Designing a minibinder against NAD(P)H:quinone oxidoreductase

How does a small helical protein hold on to a surface that is partly charged, partly greasy and partly bare backbone? That was the problem posed by this site on NAD(P)H:quinone oxidoreductase from Pseudoalteromonas, where a glutamate-rich helix lay beside strands bearing leucines and a loop of mixed character. Covering nonpolar groups is generally rewarding, but polar groups that lose their water need new partners.

The target sequence: MSLNIVVLYHSSHGSVEAMAHEIAESIEQQGATALLRTFVKRQAHDIVISKDDLIHCDGLAFGTPTRFGMMASQAKSFWETTSDLWLKGQLIDKPACVFSSSSSMHGGNEATLLNLSLPLLHHGMMLLGVPYDVPELLSTETGGTPYGATHVAGTNNSNVLSKDEMKICHSVGKRLAQIASKLQ

The starting binder, 90 residues long: QKEKVEVIEELIEKAEQIQQGNKDITKDSVLEEMAELAEEDALQKYYNRYLKAYPKLNEAQQVEKMKEALEDMKKEAEKLVAKEEAAAAQ

Here is the predicted structure of the unmutated complex.
């Protein structure tokens, strides 16, 4: 059985894109298809999200960098176009999770994750956190979190994903694919 | 799907021309066409694999890996053509 899970992101400097690829890889390791999508075409390799991608998906991972505790404007603009999907209830009961990146530890990652969750809840999606049976969630000194995966990119976005951040991203994609499979 | 095989073959030829020094063909133009091909679910994983490696590669390596990804996508597209022809014969 082949599931299609959309990994939808905005990335300005590559940090969120790196997270998206780790999540996509873990989705693929569960036997599902990971559909990497962006909100706008910034790079030649970007595939821009369509409403059909969302309508037909079996799950969604949604990520942007922090922007003063909120999603990137490109993501906000996209969600404002989705009233037709909302009226038809086309995303109801689909599992979803969120991820984000910030330049500093206290740069607003968790606030942004909660902000990213709002349109998903308005669409009736089932929001997934990161459960504490993921041991890195307790031990990480970098990104976390129970609300979703985060990365602390550092000054000039110089940090690569830490081991703990990668494992948490992998747990997110794995859980999303497993829950999507159970809901079939 | 037969049309996708032909497009993939053309993209492989373009990547080879880049390696041979043809400056009229850009890597980005080939990437844009690859992105359009990858919108199909069956081809997406080969594109994902390429893109994950992409930032760690120099220019020549990016083009060589592009050819490898296109060959994998071609094999998958040819498999889908064979499935469609087998189904139509029933």
């Amino acid at each position: 059985m082949s599931l299609n899970i959309v990994v939808l992101y905005h990335s300005s400097h590559g940090s969120v894109e790196a997270m998206a690829h780790e999540i996509a890889e873990s989705i693929e390791q569960q036997g599902a298809t990971a559909l990497l999508r962006t909100f706008v075409k910034r790079q030649a390799h970007d595939i821009v999200i369509s409403k059909d991608d969302l309508i037909h998906c079996d799950g969604l991972a949604f990520g942007t960098p922090t922007r003063f505790g909120m999603m990137a404007s490109q993501a906000k603009s996209f969600w404002e176009t989705t009233s037709d999907l909302w009226l038809k209830g086309q995303l109801i009961d689909k599992p979803a999770c969120v991820f984000s990146s910030s330049s500093s530890m206290h740069g607003g990652n968790e606030a942004t994750l909660l902000n990213l969750s709002l349109p998903l809840l308005h669409h009736g999606m089932m929001l997934l956190g990161v459960p504490y049976d993921v041991p890195e969630l307790l031990s990480t000194e970098t990104g976390g979190t129970p609300y979703g995966a985060t990365h602390v990119a550092g000054t000039n976005n110089s940090n690569v994903l830490s081991k703990d951040e990668m494992k948490i991203c992998h747990s997110v994609g794995k859980r999303l694919a497993q829950i999507a499979s159970k809901l079939q | 799907q037969k049309e996708k095989v032909e497009v993939i073959e053309e993209l492989i030829e373009k990547a080879e021309q880049i390696q041979q020094g043809n400056k009229d063909i850009t890597k980005d133009s080939v990437l844009e066409e690859m992105a359009e091909l990858a919108e199909e679910d069956a081809l997406q994983k080969y594109y994902n694999r390429y893109l994950k490696a992409y930032p760690k590669l120099n220019e020549a390596q990016q083009v060589e890996k592009m050819k490898e990804a296109l060959e994998d996508m071609k094999k998958e597209a040819e498999k889908l053509v064979a499935k469609e022809e087998a189904a139509a014969a029933q």

Nothing here was measured: the structures were predicted, and each effect on binding was a computational judgment of the modelled interface. Every mutation was in the binder, and each round built on the best design so far and was compared with it.

Round one put valine in place of Glu39, on the binder's second helix, and arginine in place of Asn48, on its third. The predicted hold on the target was about the same. Asn48 had hydrogen-bonded to target Glu28 and the backbone of target Ala34, whereas arginine formed salt bridges with target Glu25 and Glu28. Position 39 moved from target Ile47 to His45, and the binder shifted, losing its contacts with target Ala44. Gains and losses may have cancelled, and neither mutation was kept.

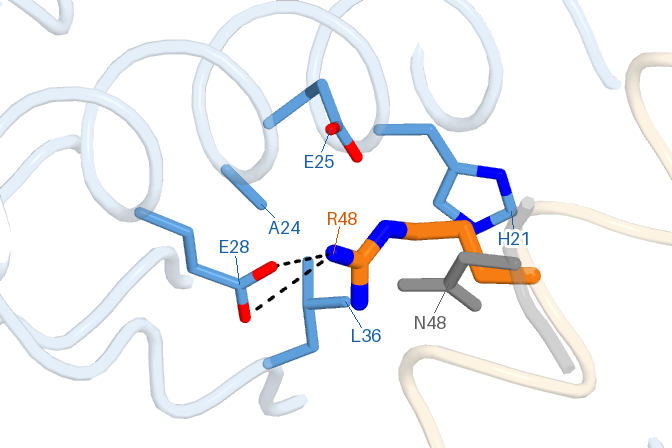
Arginine in place of Asn48 near target His21, Glu25, Glu28 and Leu36, with the old binder laid onto the new pose, the old side chain gray, the new one orange and target residues blue. Dashes in these pictures mark polar contacts in a single prediction; a bond that most other predictions lack is treated as absent in the text.

Round two tried arginine in place of Tyr47, on the third helix, and the computed verdict was neutral. Like tyrosine, arginine hydrogen-bonded to the backbone of target His45 and lay against target Ile47, which may explain the tie, although packing on that histidine was lost, as was binder Gln44's bond to target Arg37. Tyrosine stayed.

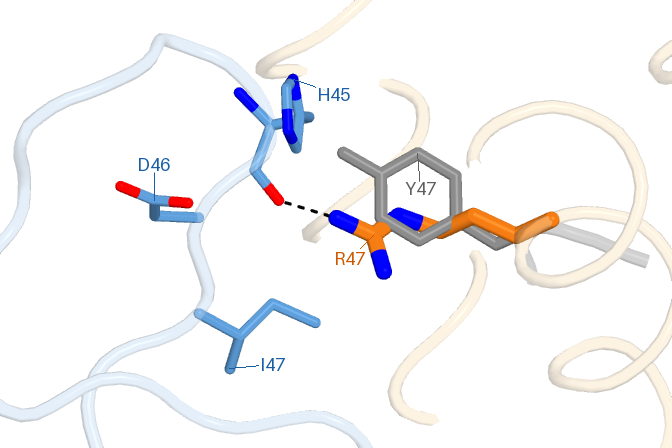
Arginine in place of Tyr47, with target His45, Asp46 and Ile47.

Round three combined methionine in place of Glu32, on the second helix, with tyrosine in place of Leu51, on the third. The pair was expected to lower affinity sharply and was dropped. Glu32 had rested against target Lys41 and Ala44, and Leu51 against target His21 and His45. The variant could not be placed reliably on the target, so its contacts offered no explanation.

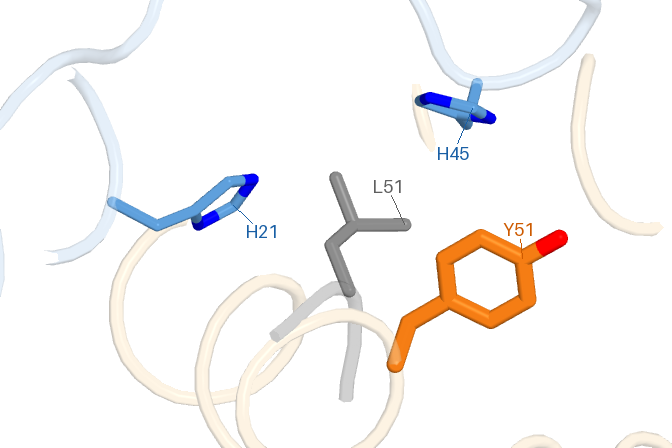
Tyrosine in place of Leu51 near target His21 and His45, with the variant laid onto the earlier design's pose.

Round four put proline in place of Asp41, early in the third helix. The modelled hold was much stronger, and this became the best design so far. A hydrogen bond to target Asn4 gave way to nonpolar contact with target Leu35. Proline's ring plausibly suited that strand surface better than a charge did, and proline is often comfortable at the start of a helix.

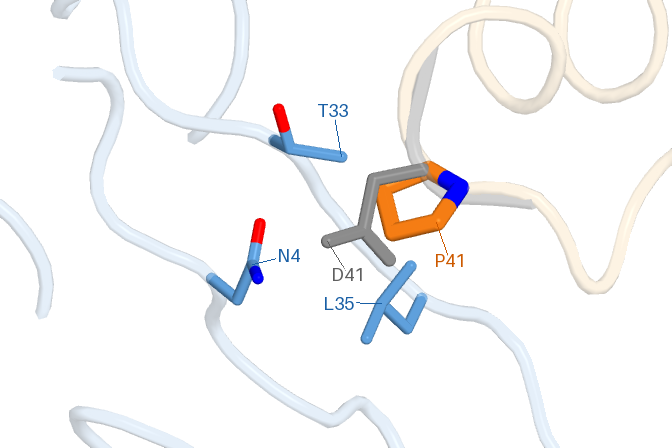
Proline in place of Asp41, with target Asn4, Thr33 and Leu35.

Round five paired lysine in place of Glu39 with leucine in place of Tyr47. The predicted verdict was favorable, and both were carried forward. Glu39 had only grazed target Arg37 and Ile47, while lysine settled against that isoleucine. Leucine gave up tyrosine's backbone hydrogen bond and merely brushed the target loop, but binder Ala35 now met target His45 and Ile47, and binder Leu51 reached target His21. Removing the large ring may have let its neighbors sit closer, though this round could not divide the credit.

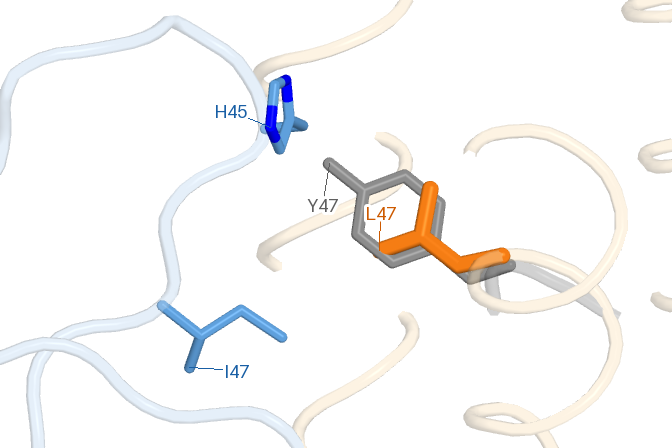
Leucine in place of Tyr47, with target His45 and Ile47.

In round six, glutamate in place of Leu31, on the second helix, was expected to leave affinity essentially intact. Both side chains only skimmed target Ala44 and His45, so there was apparently little to gain or lose. The best design so far kept its leucine.

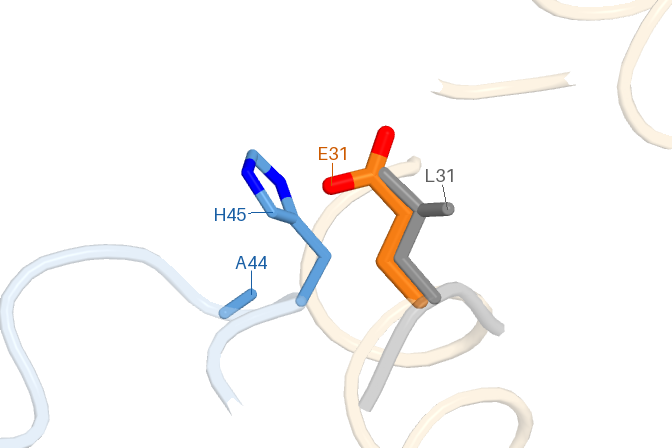
Glutamate in place of Leu31, with target Ala44 and His45.

Round seven brought leucine in place of Ala35 and histidine in place of Lys39, both on the second helix. The predicted hold was far weaker, and both were discarded. Leucine still touched target His45 and Ile47, but histidine found no lasting partner. Binder Asp28 and Glu32 left target Ala44, and binder Gln44 lost its bond to target Arg37, though some contacts formed elsewhere. Extra bulk at position 35, the missing lysine, or both could have been responsible.

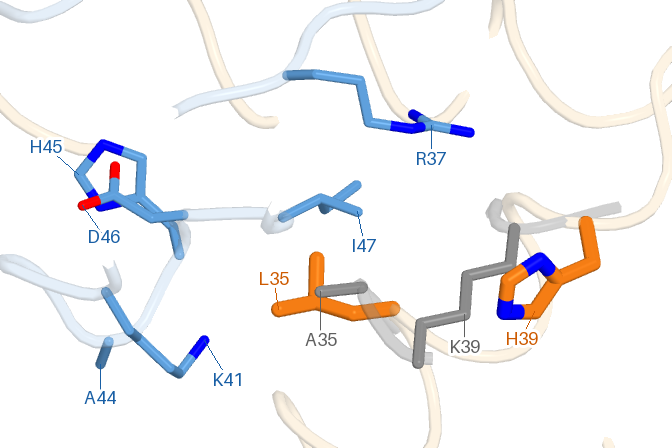
Leucine in place of Ala35 and histidine in place of Lys39, near target Arg37, Ala44, His45 and Ile47.

Round eight put valine in place of Asp28, on the second helix, and phenylalanine in place of Asn48. The computed verdict was strongly unfavorable, so neither stayed. Valine hardly reached target Ala44, where aspartate had rested. Phenylalanine lay on target His21 and Leu36 but could not replace asparagine's hydrogen bonds. New bonds from binder Gln44 to the target's strand backbone apparently did not compensate.

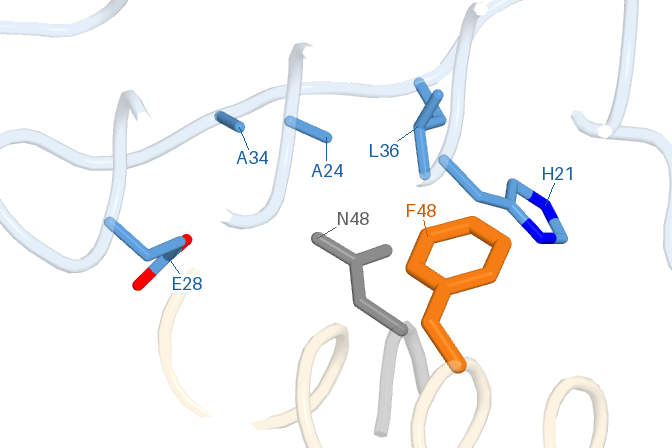
Phenylalanine in place of Asn48, with target His21, Glu28, Ala34 and Leu36.

In round nine, phenylalanine in place of Leu31 together with aspartate in place of Leu51 was expected to lower affinity. Phenylalanine gained contact with target His45, and aspartate hydrogen-bonded to target His21 and His45. However, the new carboxylate also sat near target Glu17, and repulsion between them may have outweighed those gains. The pair was set aside.

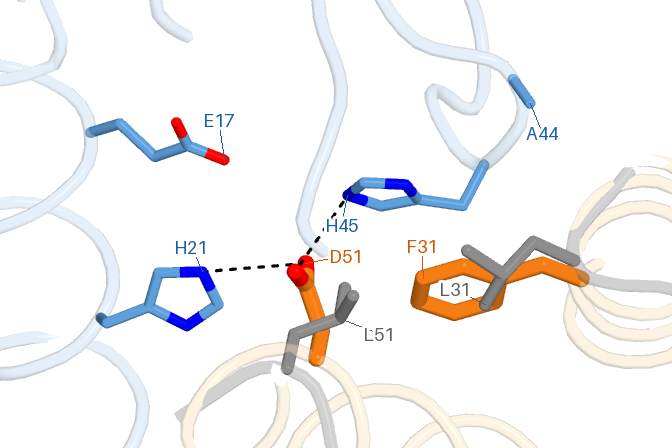
Aspartate in place of Leu51 and phenylalanine in place of Leu31, with target Glu17, His21, Ala44 and His45.

Round ten tried glutamine in place of Glu32, and the modelled hold was practically unchanged. The side chain traded contact with target Ala44 for contact with target Lys41, suggesting that its charge mattered little. Glutamate was retained.

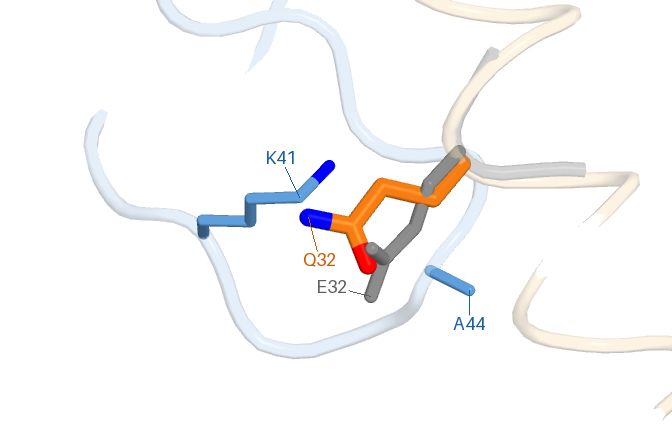
Glutamine in place of Glu32, with target Lys41 and Ala44.

Round eleven combined glutamate in place of Leu31 with alanine in place of Leu51. The predicted verdict was favorable, making this the best design so far. Alanine scarcely reached the two target histidines that leucine had covered, yet Glu31 now rested on target Ala44 and His45. Binder Leu47, Tyr50 and Lys52 gained contact with target Ile47, His45 and His21 respectively, while binder Ala35 lost target Ile47. Because the glutamate alone had been neutral, the gain seemed to require the alanine, perhaps because a small side chain let the surrounding residues close in.

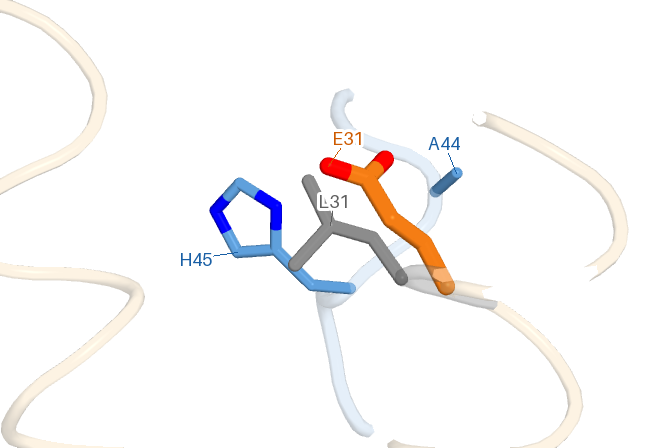
Glutamate in place of Leu31, beside target Ala44 and His45.

In round twelve, isoleucine in place of Asn48 was expected to reduce affinity and was not adopted. It made nonpolar contacts with target Ala24, Ala34 and Leu36, but forfeited the hydrogen bonds to target Glu28 and the Ala34 backbone. This single mutation suggested that those polar partners were worth more than extra greasy contact.

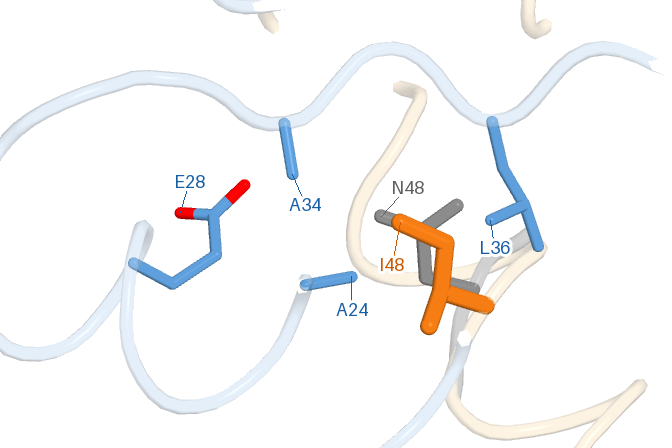
Isoleucine in place of Asn48, with target Ala24, Glu28, Ala34 and Leu36.

Round thirteen put arginine in place of both Asn48 and Lys52, one turn apart. The computed hold was much weaker, and neither was kept. Arg52 reproduced lysine's contact with target His21 and its salt bridges to target Glu22 and Glu25. Arg48 again bridged to target Glu25 and Glu28 at the expense of the backbone bond. It had been tolerated in round one, in a different design with a shifted pose, so its effect may have depended on context. The contacts did not settle which arginine cost more.

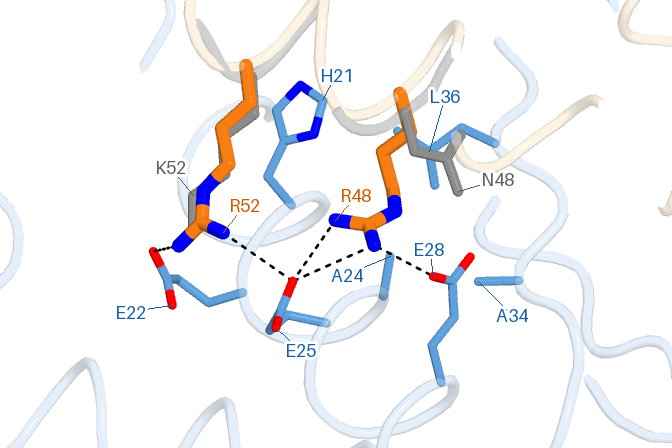
Arginine in place of Asn48 and of Lys52, with target His21, Glu22, Glu25, Glu28 and Leu36.

Round fourteen tested phenylalanine in place of Tyr50, on the third helix, and the modelled verdict was neutral. Either ring lay against target His45, so the hydroxyl appeared dispensable. Binder Glu31 gained a hydrogen bond to that histidine without evident benefit, and tyrosine remained.

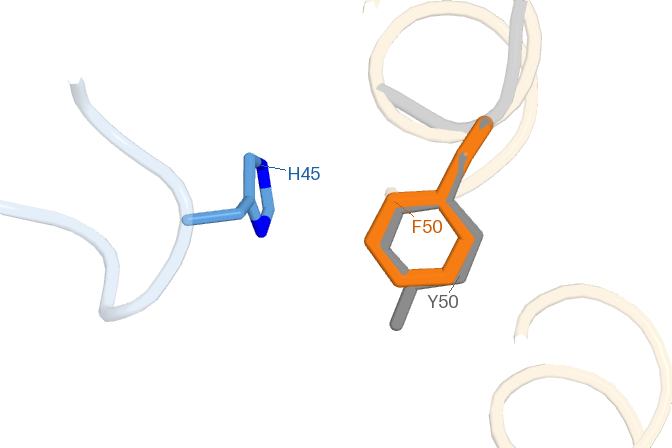
Phenylalanine in place of Tyr50, with target His45.

In round fifteen, lysine in place of Asn48 was expected to cut affinity severely and was rejected. Lysine kept the bond to the backbone of target Ala34 and the contact with target Leu36, and formed a salt bridge with target Glu28. These contacts did not explain the loss. One possibility was that a long, charged side chain cost more to immobilize and strip of water than a compact amide.

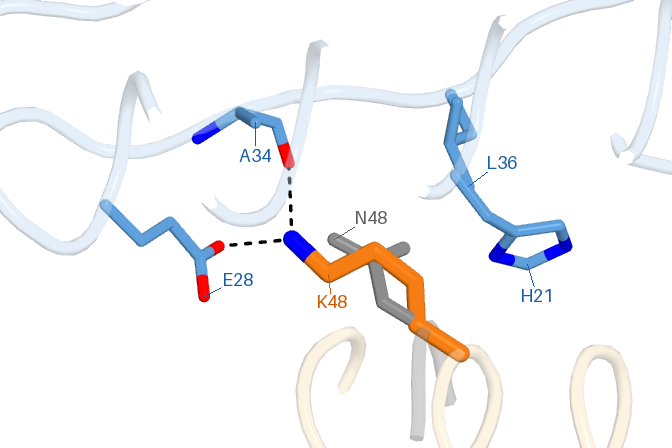
Lysine in place of Asn48, with target His21, Glu28, Ala34 and Leu36.

Round sixteen introduced aspartate in place of Glu32 and lysine in place of Pro41. The predicted hold was far weaker, and both were dropped. In the best design so far, Glu32 touched target Ala44 and Pro41 touched target Asn4, whereas neither replacement kept a consistent contact. The loss fitted proline's earlier benefit, although the shorter acid could also have contributed.

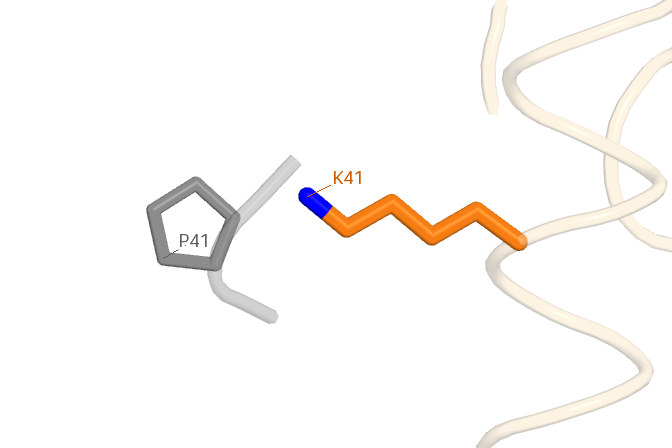
Lysine in place of Pro41, with the old binder laid onto the new pose and no target residue close enough to draw.

Round seventeen put asparagine in place of Tyr50 and glutamine in place of Ala51. The computed verdict was unfavorable, and neither was carried forward. Glutamine hydrogen-bonded to target His45, and binder Arg49 gained a salt bridge with target Glu28. But binder positions 31, 50 and 54 all lost their packing against that histidine, which probably mattered more than the new polar links.

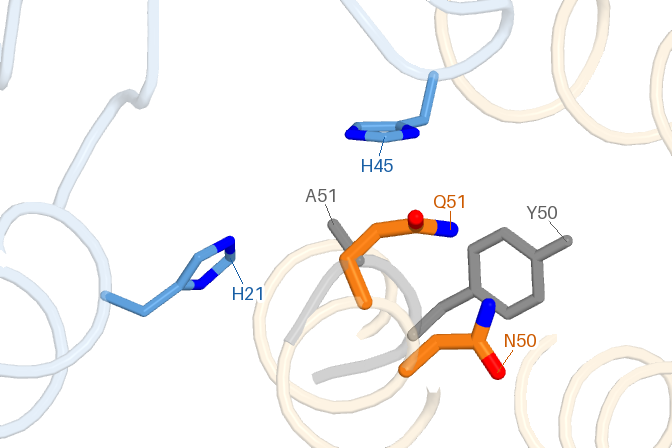
Glutamine in place of Ala51 and asparagine in place of Tyr50, with target His21 and His45.

In round eighteen, tyrosine in place of Leu47 was expected to lower affinity greatly, so leucine stayed. Tyrosine recovered its hydrogen bond to the backbone of target His45 and lay against that residue, but binder Glu31, Ala35 and Tyr50 all lost their packing on it. In this setting, the large ring seemed to crowd out its neighbors.

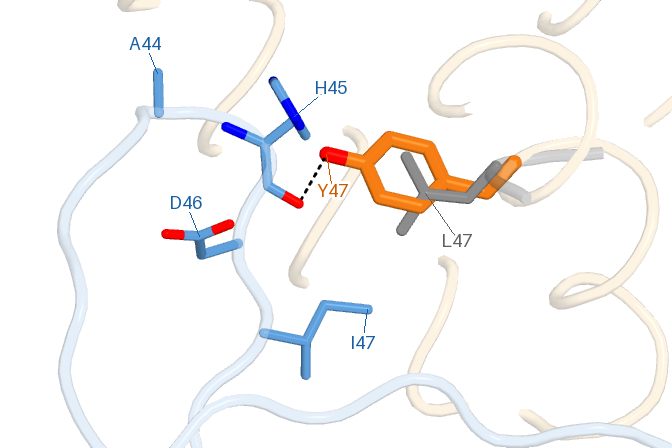
Tyrosine in place of Leu47, with target Ala44, His45, Asp46 and Ile47.

The best design overall was therefore the one from round eleven. It carried glutamate in place of Leu31, lysine in place of Glu39, proline in place of Asp41, leucine in place of Tyr47 and alanine in place of Leu51. Its interface was modelled with confidence, and its predicted binding ranked far above that of the start.

Its sequence: QKEKVEVIEELIEKAEQIQQGNKDITKDSVEEEMAELAKEPALQKYLNRYAKAYPKLNEAQQVEKMKEALEDMKKEAEKLVAKEEAAAAQ

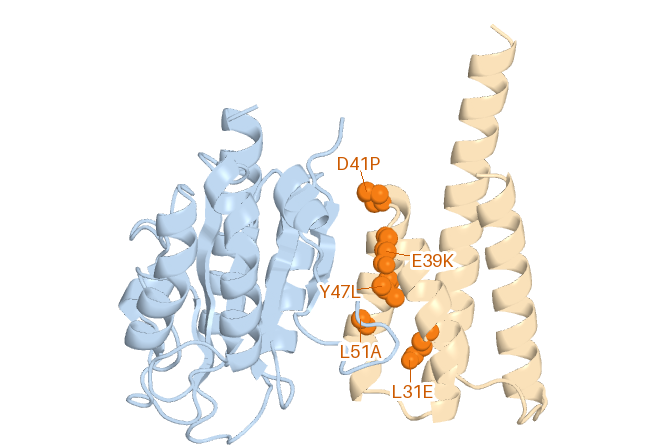
The whole final complex, with the target pale blue, the binder pale orange and the side chains that differ from the start as orange spheres.

So what did this target want from a binder? Along its strands, the predictions favored proline at binder position 41 and asparagine at 48, whose small, neutral amide linked target Glu28 and the Ala34 backbone. Binder Gln44 also bonded to target Arg37, and binder Lys52 paired with the acidic helix, though neither was tested alone. Around target His45 and Ile47, the favored arrangement shared the contact: alanine at binder position 35, lysine at 39, leucine at 47 and aromatic rings at 50 and 54, with alanine at 51 apparently leaving room. Binder positions 31 and 32 tolerated some changes of charge.

The predictions argued against hydrophobic or long, positive side chains at binder position 48, charged ones at 41, and tyrosine at 47 once its neighbors had closed around the loop. Less directly, paired mutations warned against bulk at 35 or 51, an acid near target Glu17, and losing the ring at 50. Overall, they favored a close fit shared among several residues over an extra hydrogen bond or salt bridge that disturbed it.